# Side-chain swaps in a minibinder against a bacterial HD/PDEase domain-containing protein

Target sequence: MATATSDTADTLFAIIDAQGGREYGTEPVTQLQHALQCASLAEQAGAQPALIVACLLHDIGHLIDPDANKARARGEDARHEAQAERYLKQWFGPDVIQPARLHVDAKRYLCATDVGYYDSLSPASKHSLEMQGGPFDREDEQEFIALPYARDAVMLRRWDDMAKLPDAVTPPLSHFRHYIDAVKLR

Starting binder, 88 residues: HPTRPELEEMLKVAIVDELEAGEIFFPAIQHYLNLNDRDDEAEAAGDTGPDAQETKARAAEAKKYSDATQKNFAKARVEKERLKELLA

Co-folded model of the target and the binder:
């Protein structure tokens, strides 16, 4: 039955509703609030539907496995971001997947190419960046920005950085259904 | 038309149904994705041995189970949201 396409938004919304009340890191928002704000910023900027969906879903890997400690105790690798991409590949193409996949590296790109961006990071964020490998050197930044959808990933990263406002008003999940329906492959 | 108290009772049941469906789905999808990672690693290494073939077969079976539990989980949420809307 090729009905995964008829269930796509319902499945994704079920995951987000069941798990999205969890805190987003140390920020004063939930995972659901963060996802809605990121998608809303993309929508307000006039982004294409695929990028709006990428913004909505970029953190879904944290929601799929709410019990990473059990996986670690069983000796299983907790590569949640790669697993989220493989899960989403059943419905979406690279126009959704690649911006979400690359947005972590977009931080390293922005740190290398936008002096204000690096200088705005807290000491804790600078430490986290160094654990990720630090700002890209010139060769890595040129290689990164040449990747398909890399510019979309940079925009996603900027909206991701902004989507931390506990009092922001956003549309509900149902508002974004038509974007999902428009870009799903199956 | 169900009465408001009847809808409220149906919603309580739907909330429990969604919770239980999720408790089945989330371990199932994680088990499949772990097997799929191992299958991808074996494919990248060009490993065609018996252990790699068994992992591929187990990943396919886990996907079927995960897909079934996924449908139940999504259906439970749809019913819960329908009842919430009727009570809004």
């Amino acid at each position: 039955m090729a009905t995964a396409t008829s269930d796509t938004a319902d499945t994704l919304f079920a995951i987000i509703d069941a798990q999205g009340g969890r805190e987003y890191g140390t920020e004063p928002v939930t995972q659901l609030q963060h996802a809605l704000q990121c998608a809303s910023l993309a929508e307000q900027a006039g982004a294409q539907p695929a990028l709006i969906v990428a913004c909505l879903l970029h953190d879904i890997g944290h929601l799929i496995d709410p019990d990473a400690n059990k996986a670690r105790a069983r000796g299983e690798d907790a590569r949640h971001e790669a697993q989220a991409e493989r899960y989403l590949k059943q419905w979406f193409g690279p126009d959704v997947i690649q911006p979400a996949r690359l947005h972590v590296d977009a931080k390293r790109y922005l740190c290398a190419t936008d002096v204000g961006y690096y200088d705005s990071l807290s000491p804790a964020s600078k430490h986290s960046l160094e654990m990720q490998g630090g700002p890209f050197d010139r060769e890595d930044e040129q290689e990164f920005i040449a990747l398909p959808y890399a510019r979309d990933a940079v925009m996603l990263r900027r909206w991701d950085d902004m989507a931390k406002l506990p009092d922001a008003v956003t549309p509900p999940l149902s508002h974004f259904r038509h974007y999902i329906d428009a870009v799903k492959l199956r | 038309h169900p009465t408001r108290p009847e809808l409220e009772e149906m919603l309580k049941v739907a909330i429990v149904d969604e919770l239980e469906a999720g408790e089945i789905f989330f371990p199932a999808i994680q088990h499949y994705l772990n097997l799929n990672d191992r299958d991808d690693e074996a494919e990248a290494a060009g490993d065609t041995g018996p252990d790699a073939q068994e992992t591929k077969a187990r990943a396919a079976e886990a996907k079927k189970y995960s897909d079934a539990t996924q449908k139940n989980f999504a259906k439970a949420r749809v019913e819960k949201e329908r009842l919430k809307e009727l009570l809004a």

The site on this HD/PDEase domain-containing protein was mostly helical. Binder helix 1 lay across the target's Ile15, Ile64 and Tyr87 and reached its Gln83 and Arg86, while helix 2 followed the target from Asp10 to Ala18. All structures and binding changes were computed predictions, not measurements.

## Isoleucine 29 to leucine

Swapping isoleucine 29 to leucine was predicted to make the starting design bind far more weakly. Isoleucine had rested against the target's Ile64 and Tyr87. Leucine only moves a branch, but the candidate could not be placed reliably, leaving the cause unclear.

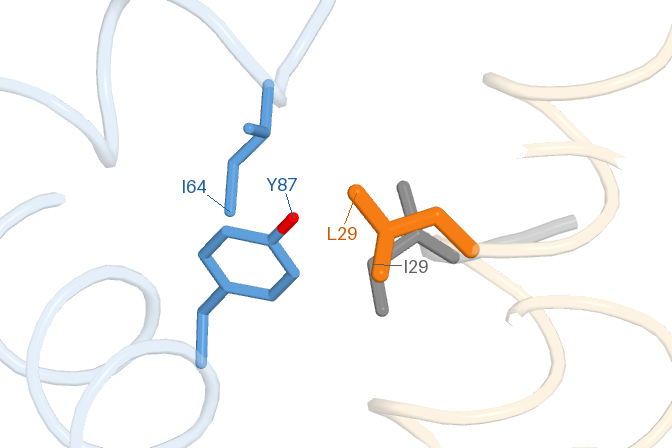
Isoleucine 29 (gray) to leucine (orange), with target Ile64 and Tyr87 (blue). Each close-up shows one of several predicted models, with close polar atoms joined by dashes; a bond that most other predictions lack is treated as absent in the text.

## Phenylalanine 25 to tyrosine, phenylalanine 73 to leucine

This candidate was predicted to bind much more weakly, and its placement was uncertain. Both phenylalanines had touched target Ile15, with binder Phe73 also covering target Ala14 and Ala18. An added hydroxyl or a lost ring may have suited this nonpolar patch poorly.

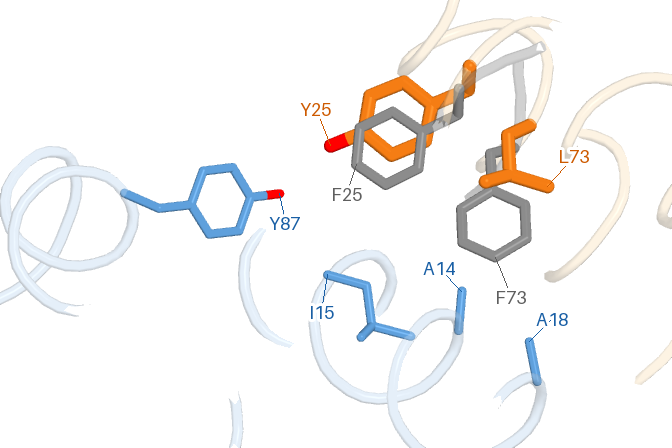
Phenylalanine 25 to tyrosine and phenylalanine 73 to leucine, overlaid on the baseline pose near target Ala14, Ile15 and Ala18.

## Isoleucine 29 to leucine, asparagine 36 to glycine

The pair was predicted to bind far more tightly and became the baseline. Leu29 kept the contacts with target Ile64 and Tyr87, and position 36 still only grazed target Arg86. Binder Leu33 gained contact with Ile64 and a backbone hydrogen bond to Arg86. Since Leu29 alone had fared badly, glycine made the difference in this background, perhaps by letting the helix settle differently; it was not tested by itself.

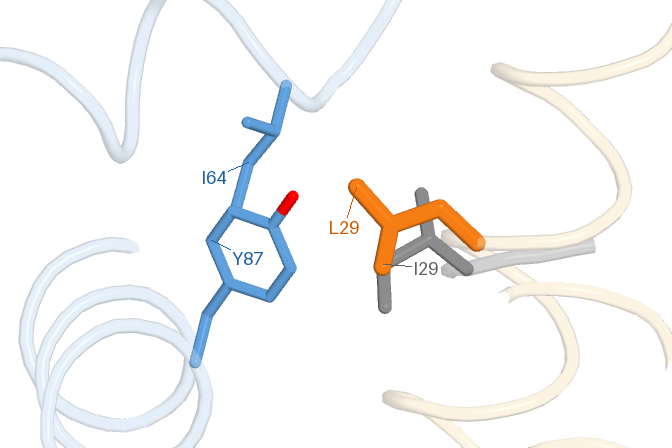
Isoleucine 29 to leucine, beside target Ile64 and Tyr87.

## Glutamine 30 to tyrosine, arginine 77 to lysine

Predicted binding was much weaker than the baseline's. Tyr30 traded a hydrogen bond with target Gln83 for one with target Asp65. Lys77 kept the salt bridge to target Asp17 but lost target Phe13, and binder Phe73 slipped off target Ile15 and Ala18. Either swap could have been responsible.

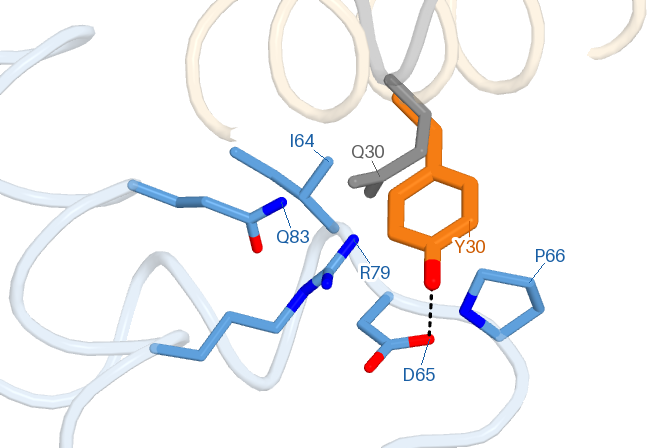
Glutamine 30 to tyrosine, with target Ile64, Asp65, Pro66 and Gln83.

## Phenylalanine 73 to isoleucine, alanine 74 to leucine

With these swaps, the binder was predicted to bind far more weakly, and no dependable arrangement emerged. Isoleucine may have failed to replace the ring over target Ala14, Ile15 and Ala18, or leucine may have crowded target Asp10.

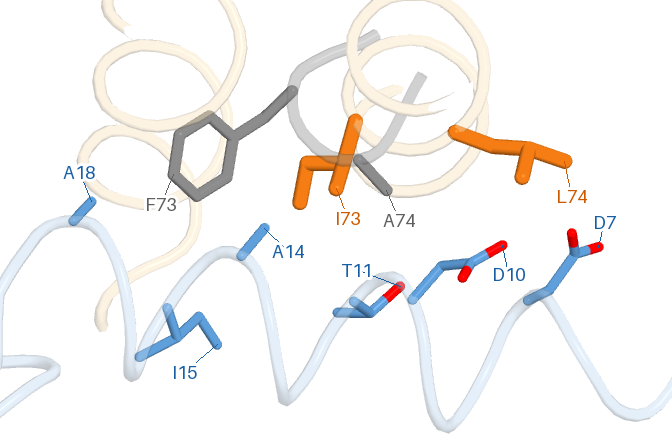
Phenylalanine 73 to isoleucine and alanine 74 to leucine, overlaid on the baseline pose near target Asp10, Ala14, Ile15 and Ala18.

## Aspartate 37 to isoleucine, glutamate 81 to leucine

This candidate was predicted to bind more tightly, and both swaps were carried forward. Ile37 gave up a salt bridge to target Arg86 and a hydrogen bond to target Gln83, lying instead against the target's Ala82 and Gln83. Leu81 made no lasting contact but removed a negative charge near target Asp17. Better packing, reduced repulsion or both could explain the gain.

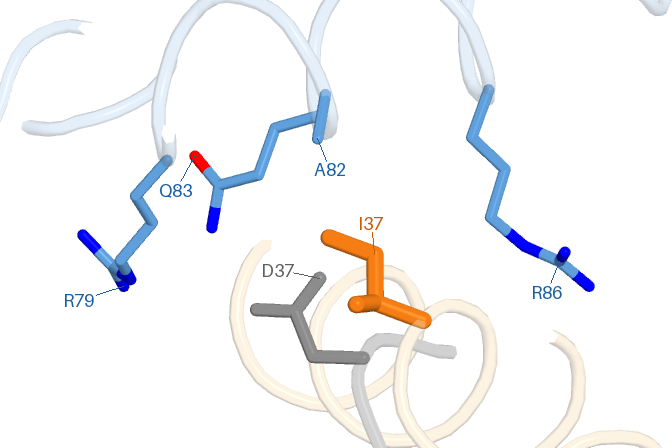
Aspartate 37 to isoleucine, with target Ala82, Gln83 and Arg86.

## Phenylalanine 25 to tryptophan

The tryptophan candidate was predicted to bind much more weakly. Trp25 still met target Ile15, but binder Phe26 lost target Ile64, and binder Gln30 lost its hydrogen bonds to the target's Ile64 backbone and Gln83. The larger ring probably displaced this stretch of helix.

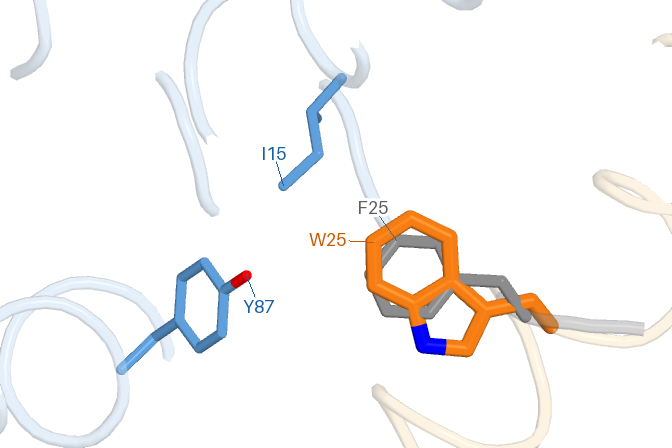
Phenylalanine 25 to tryptophan, with target Ile15 and Tyr87.

## Alanine 74 to tyrosine

Modelled binding weakened sharply. Alanine had only skimmed the target, whereas tyrosine hydrogen-bonded to its Asp10. However, binder Gln30 lost its hydrogen bonds and binder Gln70 left target Thr11, suggesting that bulk here bought a local contact at the expense of the wider fit.

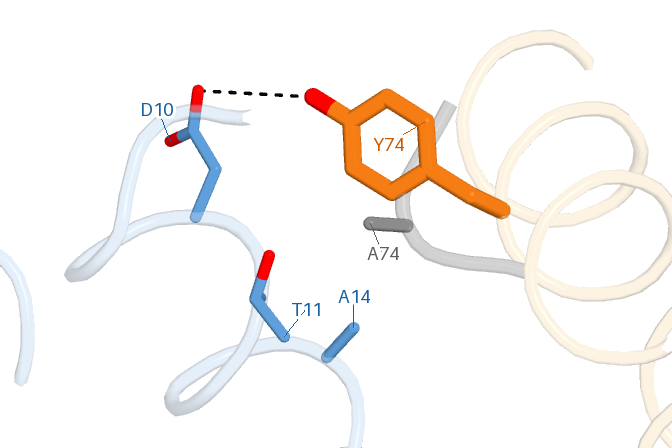
Alanine 74 to tyrosine, with target Asp10, Thr11 and Ala14.

## Phenylalanine 26 to histidine, lysine 71 to leucine

The pair was predicted to bind more weakly. His26 hydrogen-bonded to target Gln19 and reached target Pro66, but abandoned the target's Ile15, Ala18 and Ile64. Leu71 touched target Ser6. Lost nonpolar packing at position 26 was a plausible cause, although the swaps were not separated.

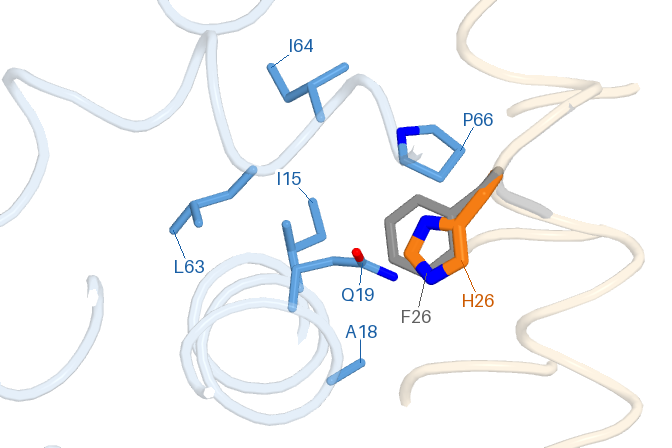
Phenylalanine 26 to histidine, with target Ile15, Ala18, Gln19 and Ile64.

## Glutamine 70 to glutamate

This candidate was predicted to bind more weakly. Glu70 kept the contact with target Thr11 and the hydrogen bond to target Tyr87, so contacts did not explain the result. Partly burying a charge may have been costly.

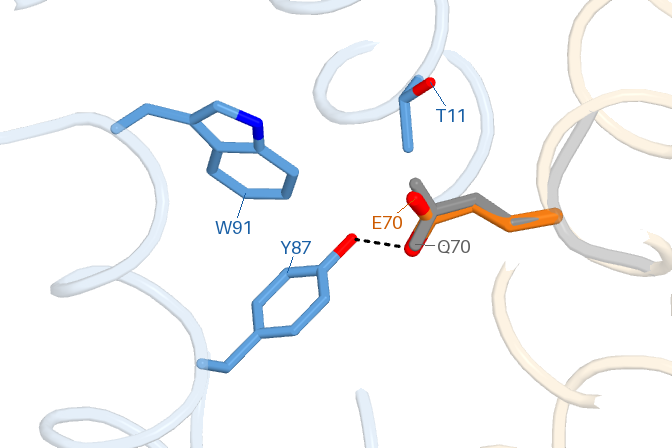
Glutamine 70 to glutamate, with target Thr11, Tyr87 and Trp91.

## Arginine 77 to tyrosine

Predicted to bind more tightly, this candidate became the baseline. Tyr77 spread over the target's Phe13, Ala14 and Asp17. Arginine's salt bridge to Asp17 disappeared, but binder Lys80 formed one instead, and binder Tyr32 gained a hydrogen bond to target Arg86. The ring apparently supplied packing while a neighbor paired the charge.

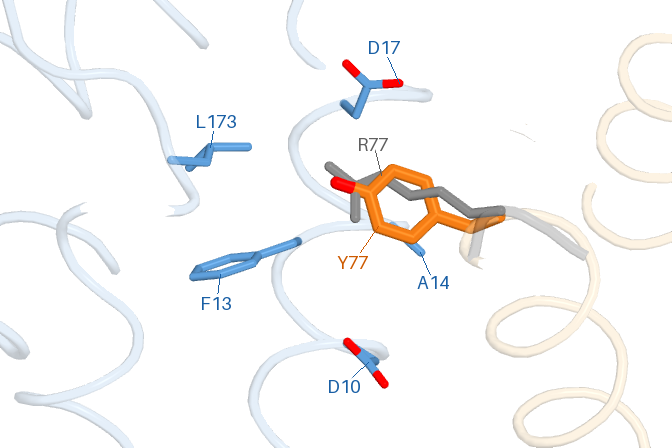
Arginine 77 to tyrosine, with target Phe13, Ala14 and Asp17.

## Phenylalanine 25 to tyrosine, valine 78 to leucine

Together these swaps gave far weaker predicted binding. Leu78 touched target Asp10, as valine had. Tyr25 gained a hydrogen bond to target Tyr87 while binder Gln70 lost its own, hinting at competition for that partner. Both candidates containing Tyr25 fared badly, though neither isolated it.

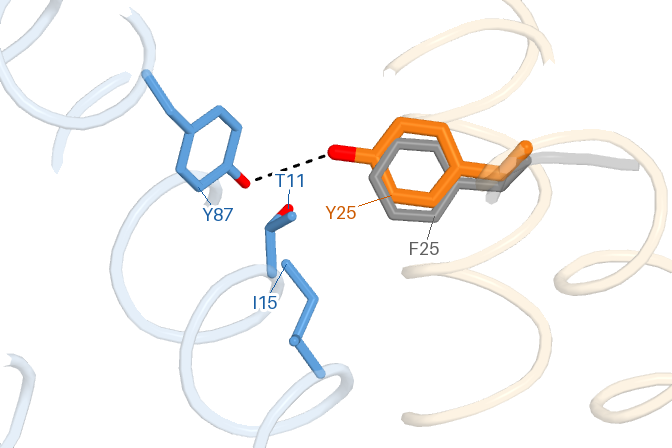
Phenylalanine 25 to tyrosine, with target Thr11, Ile15 and Tyr87.

## Glutamine 30 to glycine, glutamine 70 to leucine

The resulting binder was predicted to bind far more weakly and lacked a well-defined position on the target. The glutamines had hydrogen-bonded to the target's Ile64 backbone, Gln83 and Tyr87. Neither replacement has a side chain able to do so, which may have loosened both helices.

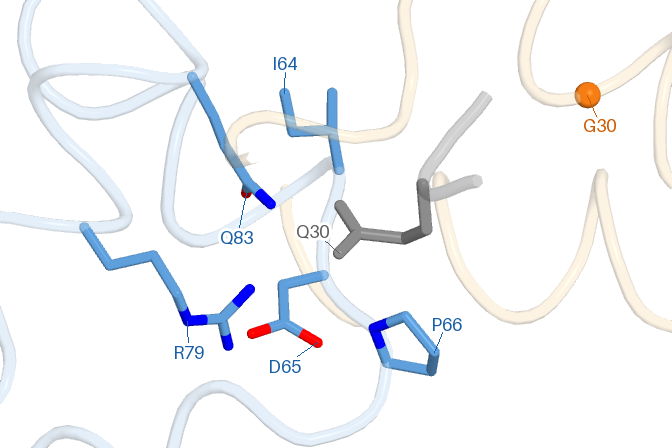
Glutamine 30 to glycine, overlaid on the baseline pose near target Ile64, Asp65 and Gln83.

## Lysine 71 to histidine

Predicted binding was about the same, and the baseline stood. Lysine had made no consistent contact, whereas histidine hydrogen-bonded to the backbone of target Thr5. This peripheral contact seemed to add little.

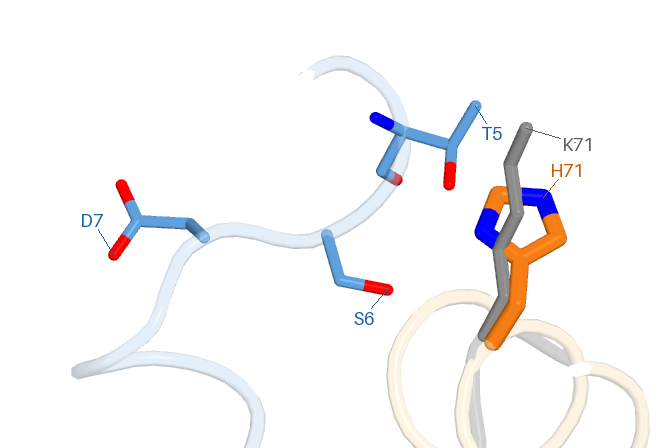
Lysine 71 to histidine, with target Thr5, Ser6 and Asp7.

## Glutamine 30 to lysine

This candidate was predicted to bind about as tightly as the baseline and was not kept. Lys30 replaced glutamine's hydrogen bonds with a salt bridge to target Asp65, apparently an even exchange.

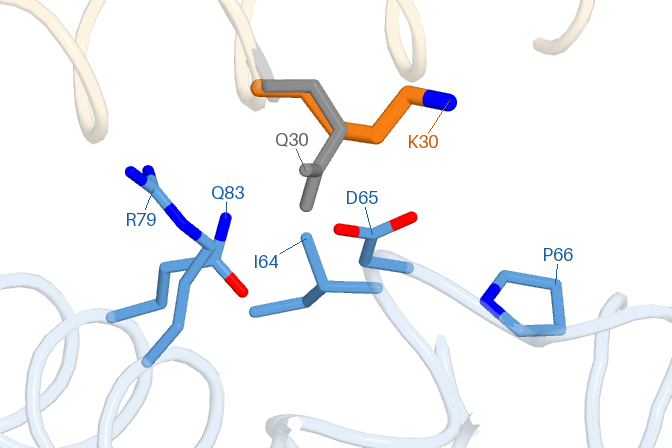
Glutamine 30 to lysine, with target Ile64, Asp65 and Gln83.

## The final design and the target's preferences

Best design overall: HPTRPELEEMLKVAIVDELEAGEIFFPALQHYLNLGIRDDEAEAAGDTGPDAQETKARAAEAKKYSDATQKNFAKAYVEKLRLKELLA

It carried Leu29, Gly36, Ile37, Tyr77 and Leu81, and was predicted to bind far more tightly than the start, with a confidently modelled interface.

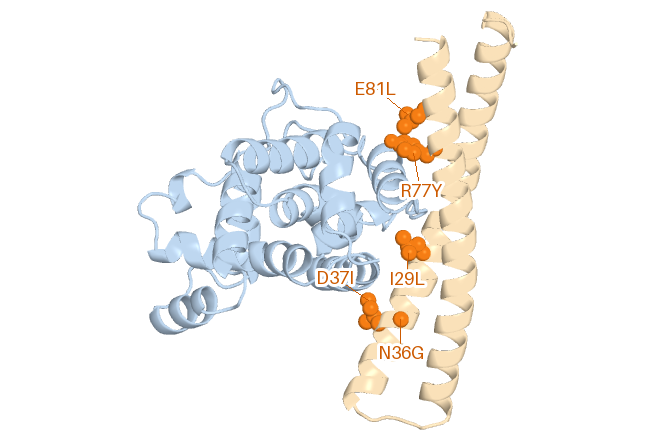
The final complex, with the target pale blue, the binder pale orange and side chains differing from the start as orange spheres.

The predictions favored a nonpolar center: binder Phe25, Phe26 and Phe73 around target Ile15, and binder Leu29 and Leu33 against target Tyr87, with Leu29 favored only alongside Gly36. Nearby, they preferred neutral glutamine at binder position 70 and accepted glutamine or lysine at 30. Toward the edges, they favored tyrosine at 77, with Lys80 pairing target Asp17, and the joint replacement of the acids at 37 and 81 by nonpolar residues.

They disfavored large rings replacing binder Phe25 or Ala74, a negative charge at 70, and every combination that replaced a central phenylalanine. A new hydrogen bond did not by itself signal tighter predicted binding, especially when established contacts were lost.